Q: The target is an ESAT-6-like protein from Paenibacillus, possibly a single domain of it, and the binder is a 119-residue nanobody.

Target sequence: MSGRIEVSPEELRRAAADIRSGSDYGGELVARMSQIIETLNAEWEGVSQQRFRTEAEETKAQLVNFIQMMNSMEQELMSIAARFAEADGQ

Starting nanobody: EVQLVESGGGVVQPGGSLRLSCAASGSVSSRRVMAWYRQAPGKQRELVALISSRGRITSADSVKGRFTISRVNAKDTVYLQMNSLRPEDTALYYCYMFQLRGPDAGEYWGQGTLVTVSS

Co-folded model of the target and the binder:
């Protein structure tokens, strides 16, 4: 018997839901960054524009990677919550 | 791989209506952002309407009250109902998807469907 764990399955599920909400917001930011990049393509030419576009695309890629990390954390918390719920039902 | 195919564009008179649809093929996750963008000749591509993975809707001020984005959760399809169309709504309309999860996570754009509003 573990006597050291005070976290319930419900608390784990709530933490997972908070992470999911954050990653969903990140997805909206990616969509808005794509709009900004397309706007720059239409209005701005030159070496400075090319460098900014490259940096913006790299920043968006980092945000996408971060979203995947958050999704993995959410799934792990849900998996842990399920295991705790089964143990409690014994 | 995921592909987006738009349909429903065409020529319509001012005040008319059109319904655009966008079907996704391939491996599609339930967790996705879907949106419609448009680009008029000589203008920037702009967001028209967006529906988040949680179902929250955002619309451009210029189309508020006239255009409605919707999604059928059991299908990989998003719609744009366009009412009270004006000549300034003439544009190429692009479907956009950001898939948050799954083997094909990432951004996807359709090729666009043309909407022309003229008298």
């Amino acid at each position: 018997m573990s006597g050291r764990i005070e976290v319930s399955p419900e608390e784990l599920r709530r933490a997972a839901a908070d992470i999911r909400s954050g990653s969903d917001y990140g997805g909206e930011l990616v969509a808005r960054m794509s709009q900004i990049i397309e706007t720059l393509n239409a209005e701005w030419e030159g070496v400075s524009q090319q460098r900014f576009r490259t940096e913006a695309e790299e920043t968006k890629a980092q945000l996408v990677n971060f979203i995947q990390m958050m999704n993995s954390m959410e799934q792990e918390l849900m998996s842990i919550a399920a295991r705790f719920a089964e143990a409690d039902g014994q | 791989e995921v592909q987006l195919v738009e349909s429903g564009g065409g020529v319509v008179q001012p005040g008319g209506s059109l319904r655009l649809s966008c079907a996704a093929s391939g491996s599609v996750s339930s967790r996705r952002v879907m949106a419609w963008y448009r680009q008029a000749p000589g203008k920037q591509r702009e967001l028209v309407a967006l529906i988040s993975s949680r179902g929250r809707i955002t619309s451009a001020d210029s189309v508020k009250g006239r255009f409605t984005i919707s999604r059928v959760n059991a299908k990989d399809t998003v719609y744009l109902q366009m009412n009270s169309l004006r000549p300034e709504d003439t544009a190429l309309y692009y479907c956009y998807m950001f898939q948050l999860r799954g083997p094909d996570a990432g951004e996807y754009w359709g090729q666009g469907t043309l909407v022309t509003v003229s008298s």

Where on the target does the nanobody sit?

A: On a helical surface spanning roughly Arg20 to Ala42 and Glu57 to Glu74. It includes the acidic Asp24, Glu28 and Glu74, the basic Arg20 and Lys60, and the nonpolar Val30, Ala31, Val64 and Ile67. Numbering runs sequentially along each chain, without an antibody scheme. Every structure and change in binding described here is computed, not measured.

Q: Should p.Phe98Leu/p.Glu107Met be avoided in the nanobody?

A: Yes, predicted binding drops sharply. In the starting CDR3, Phe98 lies against the target's Gly27, Val30, Val64 and Ile67, while Glu107 touches target Val30, hydrogen-bonds to Ser34 and forms a salt bridge with Lys60. The variant has no reliable pose. Losing either the ring or the charge could matter, but the pair cannot separate them.

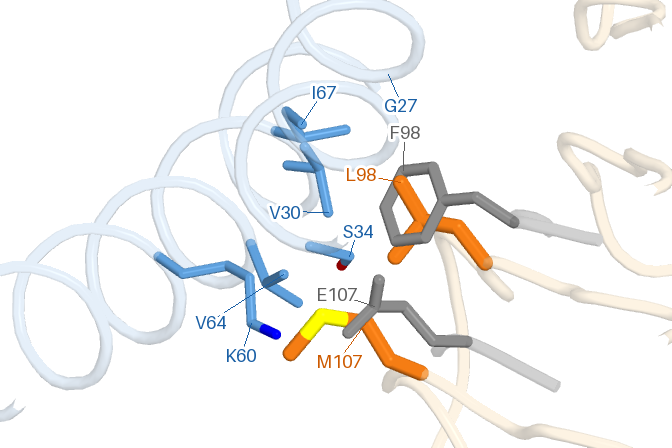
The p.Phe98Leu/p.Glu107Met sites, with old side chains in gray, new ones in orange, and target Gly27, Val30, Ser34, Lys60, Val64 and Ile67 in blue. Here and below, any dashes link polar atoms that lie close in one sampled model; the text counts only contacts that most of the models share.

Q: Say what p.Phe98Ile does to the interaction with the target.

A: It loosens the predicted interaction relative to the start. The nanobody cannot be placed with confidence, so its new contacts are unknown. Isoleucine is still hydrophobic, but in this setting it may not fill the space the ring occupies.

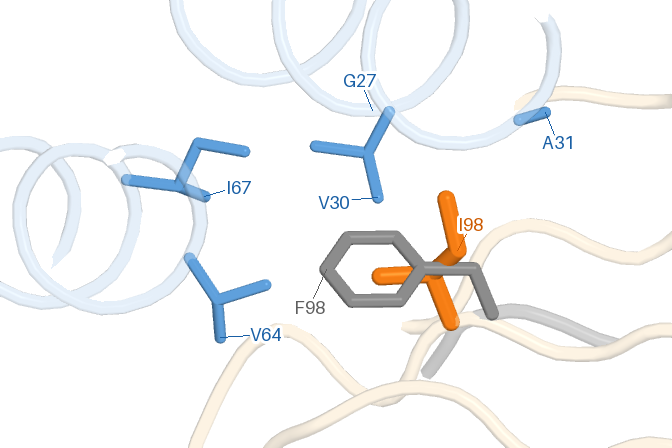
The p.Phe98Ile replacement near target Gly27, Val30, Ala31, Val64 and Ile67.

Q: Is p.Glu107Gln an improvement or a regression over the best design so far?

A: A predicted regression, with no dependable pose. Glutamine has nearly the shape of glutamate but cannot form a salt bridge with target Lys60, which suggests that the charge itself is useful.

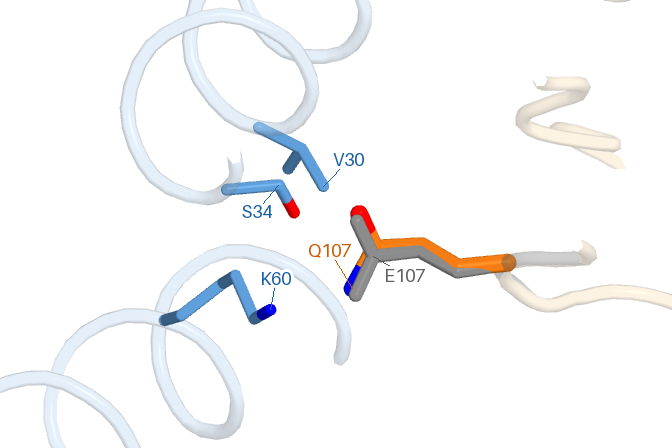
The p.Glu107Gln variant laid onto the earlier design's pose, beside target Val30, Ser34 and Lys60.

Q: Is p.Arg54Ser/p.Tyr96Arg predicted to strengthen or weaken binding?

A: It is predicted to weaken it, so the starting design stays. Beforehand, Arg54 in CDR2 rests on target Asp24, and Tyr96 in CDR3 on target Ala31. The variant removes a positive charge near an acid and adds one near a nonpolar spot. Either might hurt, and its placement is too uncertain to say more.

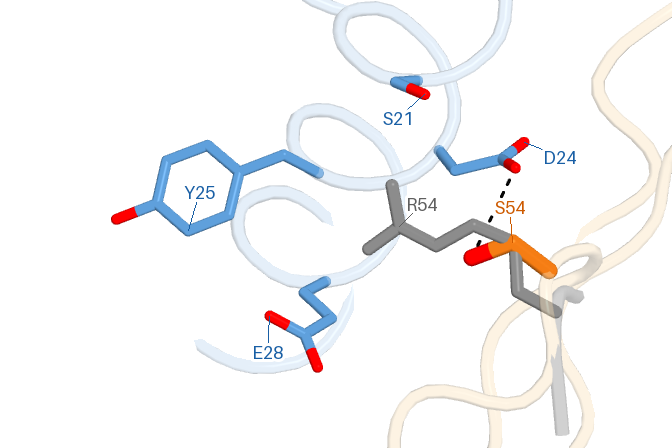
The p.Arg54Ser replacement with target Ser21, Asp24, Tyr25 and Glu28.

Q: A quick check on p.Arg101Asp: gain, loss or wash?

A: A predicted gain, and this becomes the best design so far. Arg101 in CDR3 contacts target Asn71 and hydrogen-bonds to Gln75, whereas the shorter, oppositely charged aspartate only grazes Asn71. These contacts do not explain the improvement.

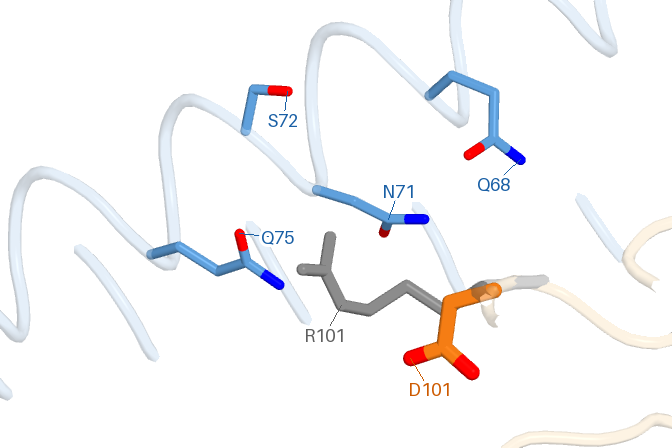
The p.Arg101Asp replacement near target Gln68, Asn71, Ser72 and Gln75.

Q: With Asp101 carried forward, does p.Ser53Gly improve affinity?

A: No, predicted affinity drops. Ser53 in CDR2 hydrogen-bonds to target Asp24, while glycine makes no lasting contact. The missing hydroxyl probably accounts for the loss.

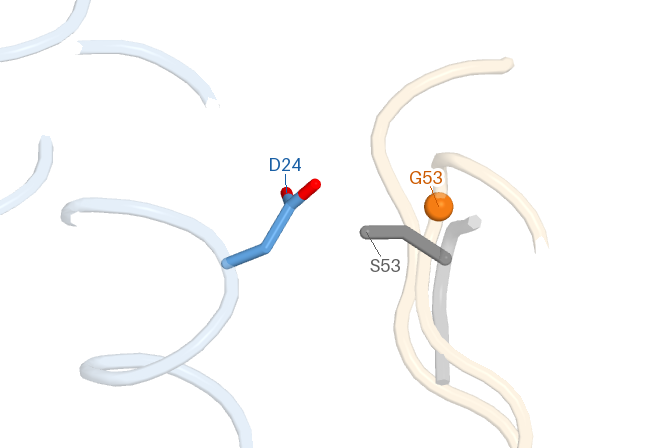
The p.Ser53Gly replacement beside target Asp24.

Q: Is p.Arg31Thr one to avoid?

A: Yes, modelled binding falls steeply. Arg31 in CDR1 forms salt bridges with target Asp24 and Glu74, hydrogen-bonds to Ser23 and Asn71, and leans on Arg20 despite their like charges. The variant yields no trustworthy pose, and threonine presumably lacks the reach and charge to sustain that network.

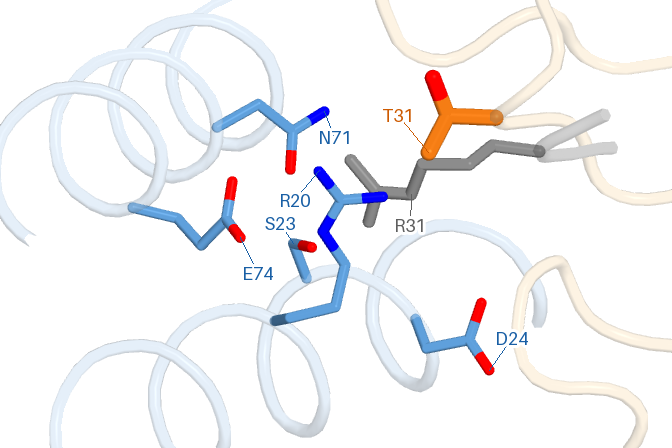
The p.Arg31Thr replacement among target Arg20, Ser23, Asp24, Asn71 and Glu74.

Q: What does p.Leu50Trp do to the interaction?

A: It is expected to loosen it. Leu50 in CDR2 sits against target Glu28, and tryptophan keeps that contact while reaching target Ala31 and Arg32 too. The contacts leave the decline unexplained, but touching more surface evidently need not help.

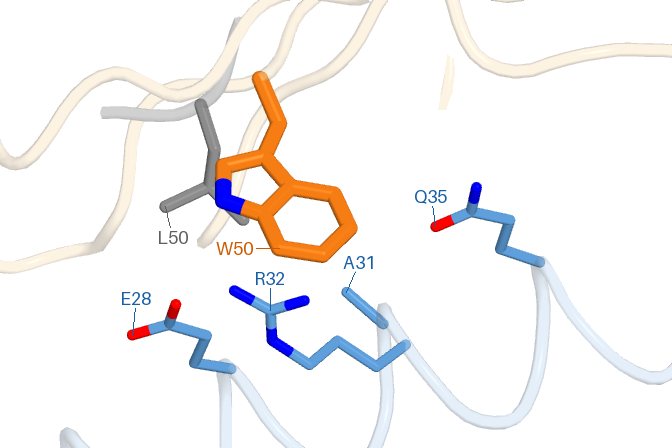
The p.Leu50Trp replacement with target Glu28, Ala31, Arg32 and Gln35.

Q: In terms of binding, is p.Arg31Tyr/p.Glu107Leu an improvement or a regression?

A: A large predicted regression, without a settled pose. Neutral side chains cannot reproduce the salt bridges from binder Arg31 to target Asp24 and Glu74, or from binder Glu107 to target Lys60. Both losses may contribute, in unknown shares.

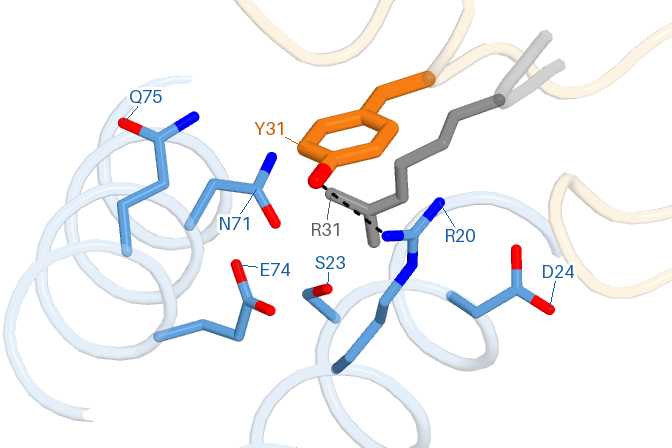
The p.Arg31Tyr replacement near target Arg20, Ser23, Asp24, Asn71, Glu74 and Gln75.

Q: Is p.Arg31Glu expected to strengthen or weaken binding?

A: It is expected to weaken it greatly. No convincing pose emerges, but in the old arrangement glutamate would face the target's acidic Asp24 and Glu74. Together with the threonine and tyrosine variants, this suggests that the position needs a long, positive side chain.

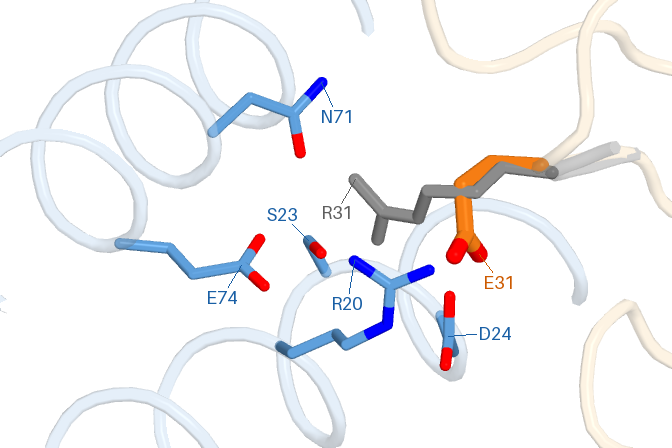
The p.Arg31Glu variant laid onto the earlier design's pose, with target Arg20, Ser23, Asp24, Asn71 and Glu74.

Q: Gain, loss or wash for p.Phe98Ile/p.Leu100Tyr?

A: A large predicted gain, and both replacements join Asp101 in the best design so far. In CDR3, Leu100 touches target Asp24 and Ile67, with backbone hydrogen bonds to Gln68 and Asn71. Tyr100 keeps all but the Gln68 bond, extends over target Ser23 and Gly27, and hydrogen-bonds to Asp24. Ile98 rests on target Val30 and Ala31, giving up phenylalanine's contacts with Gly27, Val64 and Ile67.

Other contacts shift too. Binder Val33 moves from target Gly27 to Glu28, binder Arg54 gains a salt bridge to Glu28, and binder Tyr96 reaches target Ser34. Binder Arg31 loses its bonds to target Ser23 and Asp24.

Since p.Phe98Ile alone is unfavorable in the starting design, tyrosine may drive the gain, or the two may fit together, with the new ring covering Gly27 in place of the old. No variant isolates p.Leu100Tyr.

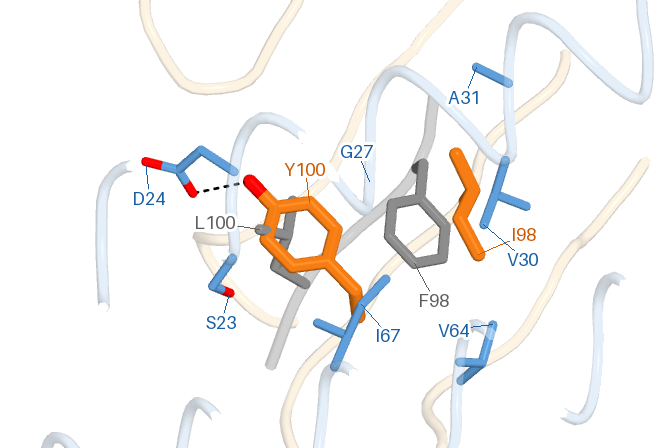
The p.Phe98Ile/p.Leu100Tyr replacements against target Ser23, Asp24, Gly27, Val30, Ala31, Val64 and Ile67.

Q: Tell me whether p.Tyr96Ile/p.Tyr100Gln improves that design's affinity.

A: No, computed affinity drops heavily, and the pose becomes uncertain. The binder loses two rings at once, Tyr96 from target Ala31 and Ser34, and Tyr100 from the surface around target Gly27 and Ile67. Broad aromatic faces plausibly suit a helix with such small residues, though neither replacement can be blamed alone.

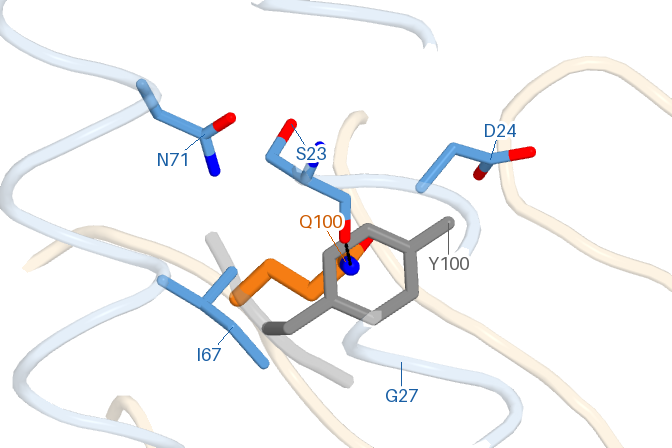
The p.Tyr100Gln replacement with target Ser23, Asp24, Gly27, Ile67 and Asn71.

Q: Should p.Val33Ser/p.Tyr100Lys be avoided?

A: Yes, predicted binding is far weaker. Val33 in CDR1 lies on target Glu28 and Ala31, and serine offers less nonpolar surface. Lysine at binder position 100 could in principle pair with target Asp24, but it lacks tyrosine's flat ring. With two replacements and no reliable pose, poorer packing is only an inference.

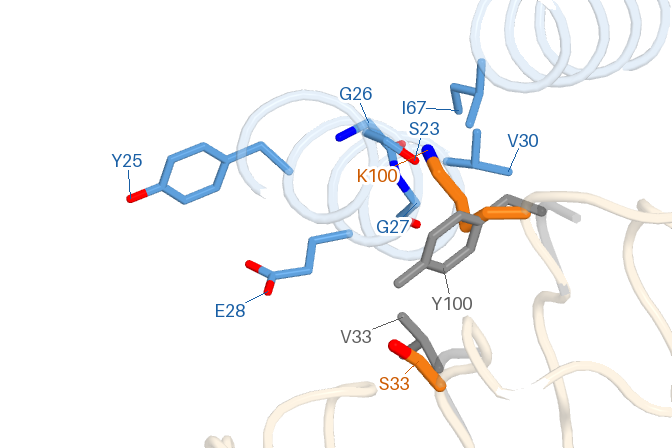
The p.Val33Ser/p.Tyr100Lys variant laid onto the earlier design's pose, near target Ser23, Gly27, Glu28, Val30 and Ile67.

Q: Say what p.Gly102Ser does to the interaction.

A: It loosens the modelled interaction greatly. Gly102 in CDR3 makes a backbone hydrogen bond to target Gln68, which serine merely brushes. Binder Arg54 trades its salt bridge with target Glu28 for a hydrogen bond to Ser21, framework Arg45 leaves target Glu38, and binder Ile98 leaves target Ala31. Glycine may allow a loop shape that the wider interface depends on.

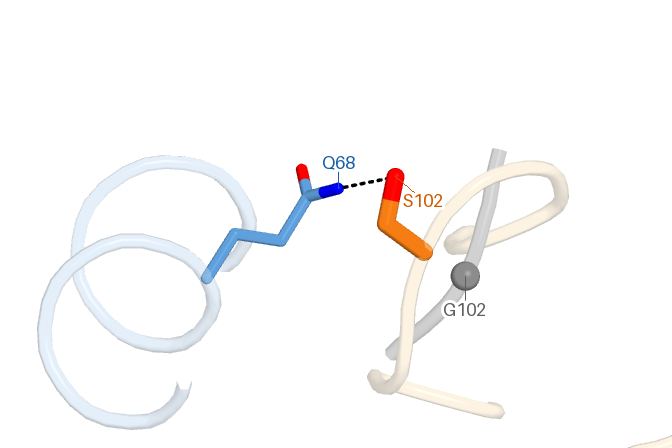
The p.Gly102Ser replacement beside target Gln68.

Q: Is p.Ser53Arg an improvement or a regression over the best design so far?

A: A predicted improvement, and it is carried forward. Serine's hydrogen bond to target Asp24 gives way to a salt bridge and packing against the same residue, which apparently outweigh the nearby positive charge of target Arg20. Across glycine, serine and arginine, fuller engagement of Asp24 goes with better predicted binding.

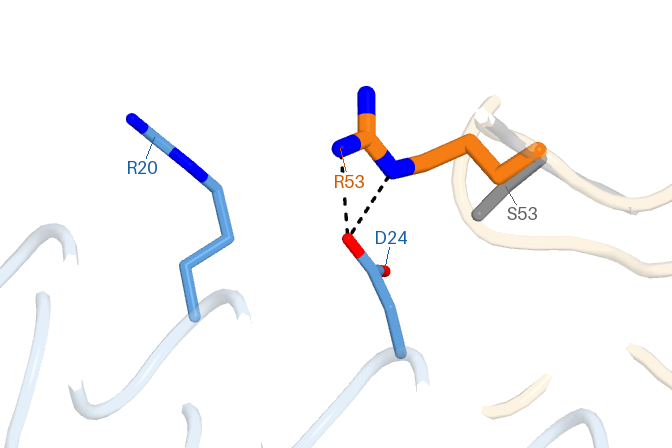
The p.Ser53Arg replacement with target Arg20 and Asp24.

Q: Is p.Asp101Thr predicted to strengthen or weaken binding?

A: It is predicted to weaken it. In the best design so far, binder Asp101 now both touches target Asn71 and hydrogen-bonds to it, and threonine keeps only the touch. Binder Arg31 also loses its hydrogen bond to Asn71, though it gains bonds to target Ser23, Asp24 and the Arg20 backbone. The Asn71 bonds may matter more, but the evidence is mixed.

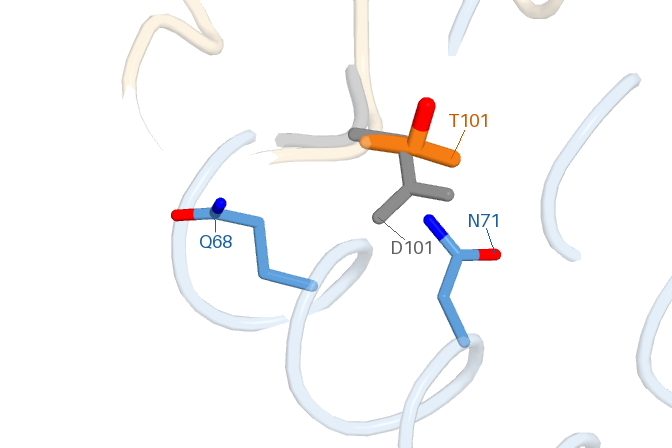
The p.Asp101Thr replacement near target Gln68 and Asn71.

Q: And p.Asp101Gly: gain, loss or wash?

A: A large predicted loss. Glycine gives up the hydrogen bond and hardly meets target Gln68 and Asn71. Binder Arg31 comes off target Arg20, although binder Tyr96 gains a hydrogen bond to target Ser34. Aspartate fares better here than arginine, threonine or glycine, so a short acidic side chain may help position the loop beside Asn71.

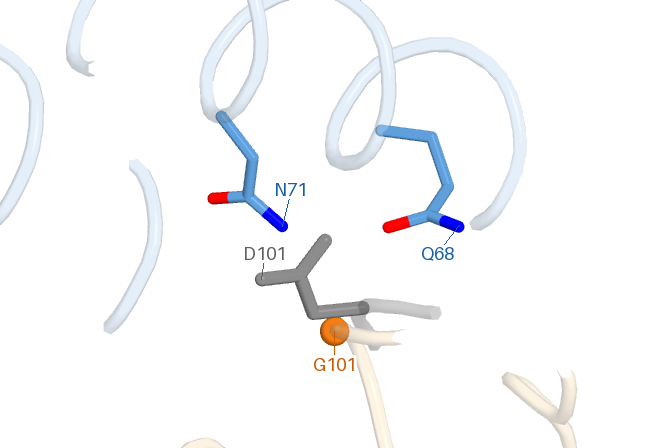
The p.Asp101Gly replacement near target Gln68 and Asn71.

Q: Which design is best overall?

A: The one carrying p.Ser53Arg/p.Phe98Ile/p.Leu100Tyr/p.Arg101Asp. It is predicted to bind far better than the start, and its interface is modelled with confidence.

Final nanobody: EVQLVESGGGVVQPGGSLRLSCAASGSVSSRRVMAWYRQAPGKQRELVALISRRGRITSADSVKGRFTISRVNAKDTVYLQMNSLRPEDTALYYCYMIQYDGPDAGEYWGQGTLVTVSS

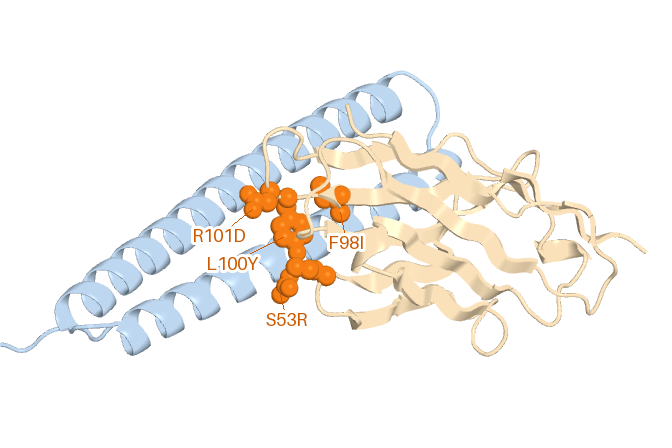
The whole final complex, with the target in pale blue, the binder in pale orange and the side chains of p.Ser53Arg/p.Phe98Ile/p.Leu100Tyr/p.Arg101Asp as orange spheres.

Q: What does this target want from a binder?

A: The predictions favor arginines facing its acids: binder Arg31 at target Glu74, Arg53 at Asp24, and Arg54 and Arg56 at Glu28, though no variant isolates those last two. They also favor a negative charge at binder position 107, opposite target Lys60.

Over the target's small and nonpolar residues, they favor binder Tyr100 together with Ile98, with Val33 and Tyr96 packing alongside. Next to target Asn71 and Gln68, they favor aspartate at binder position 101 and glycine at 102.

They argue against neutralizing binder Arg31 or Glu107, reversing the charge at 31, putting tryptophan at 50 or serine at 102, and cutting 53 or 101 back to glycine. Both paired replacements that remove Tyr100 fare badly, and a smaller side chain at 98 is favored only with that tyrosine beside it.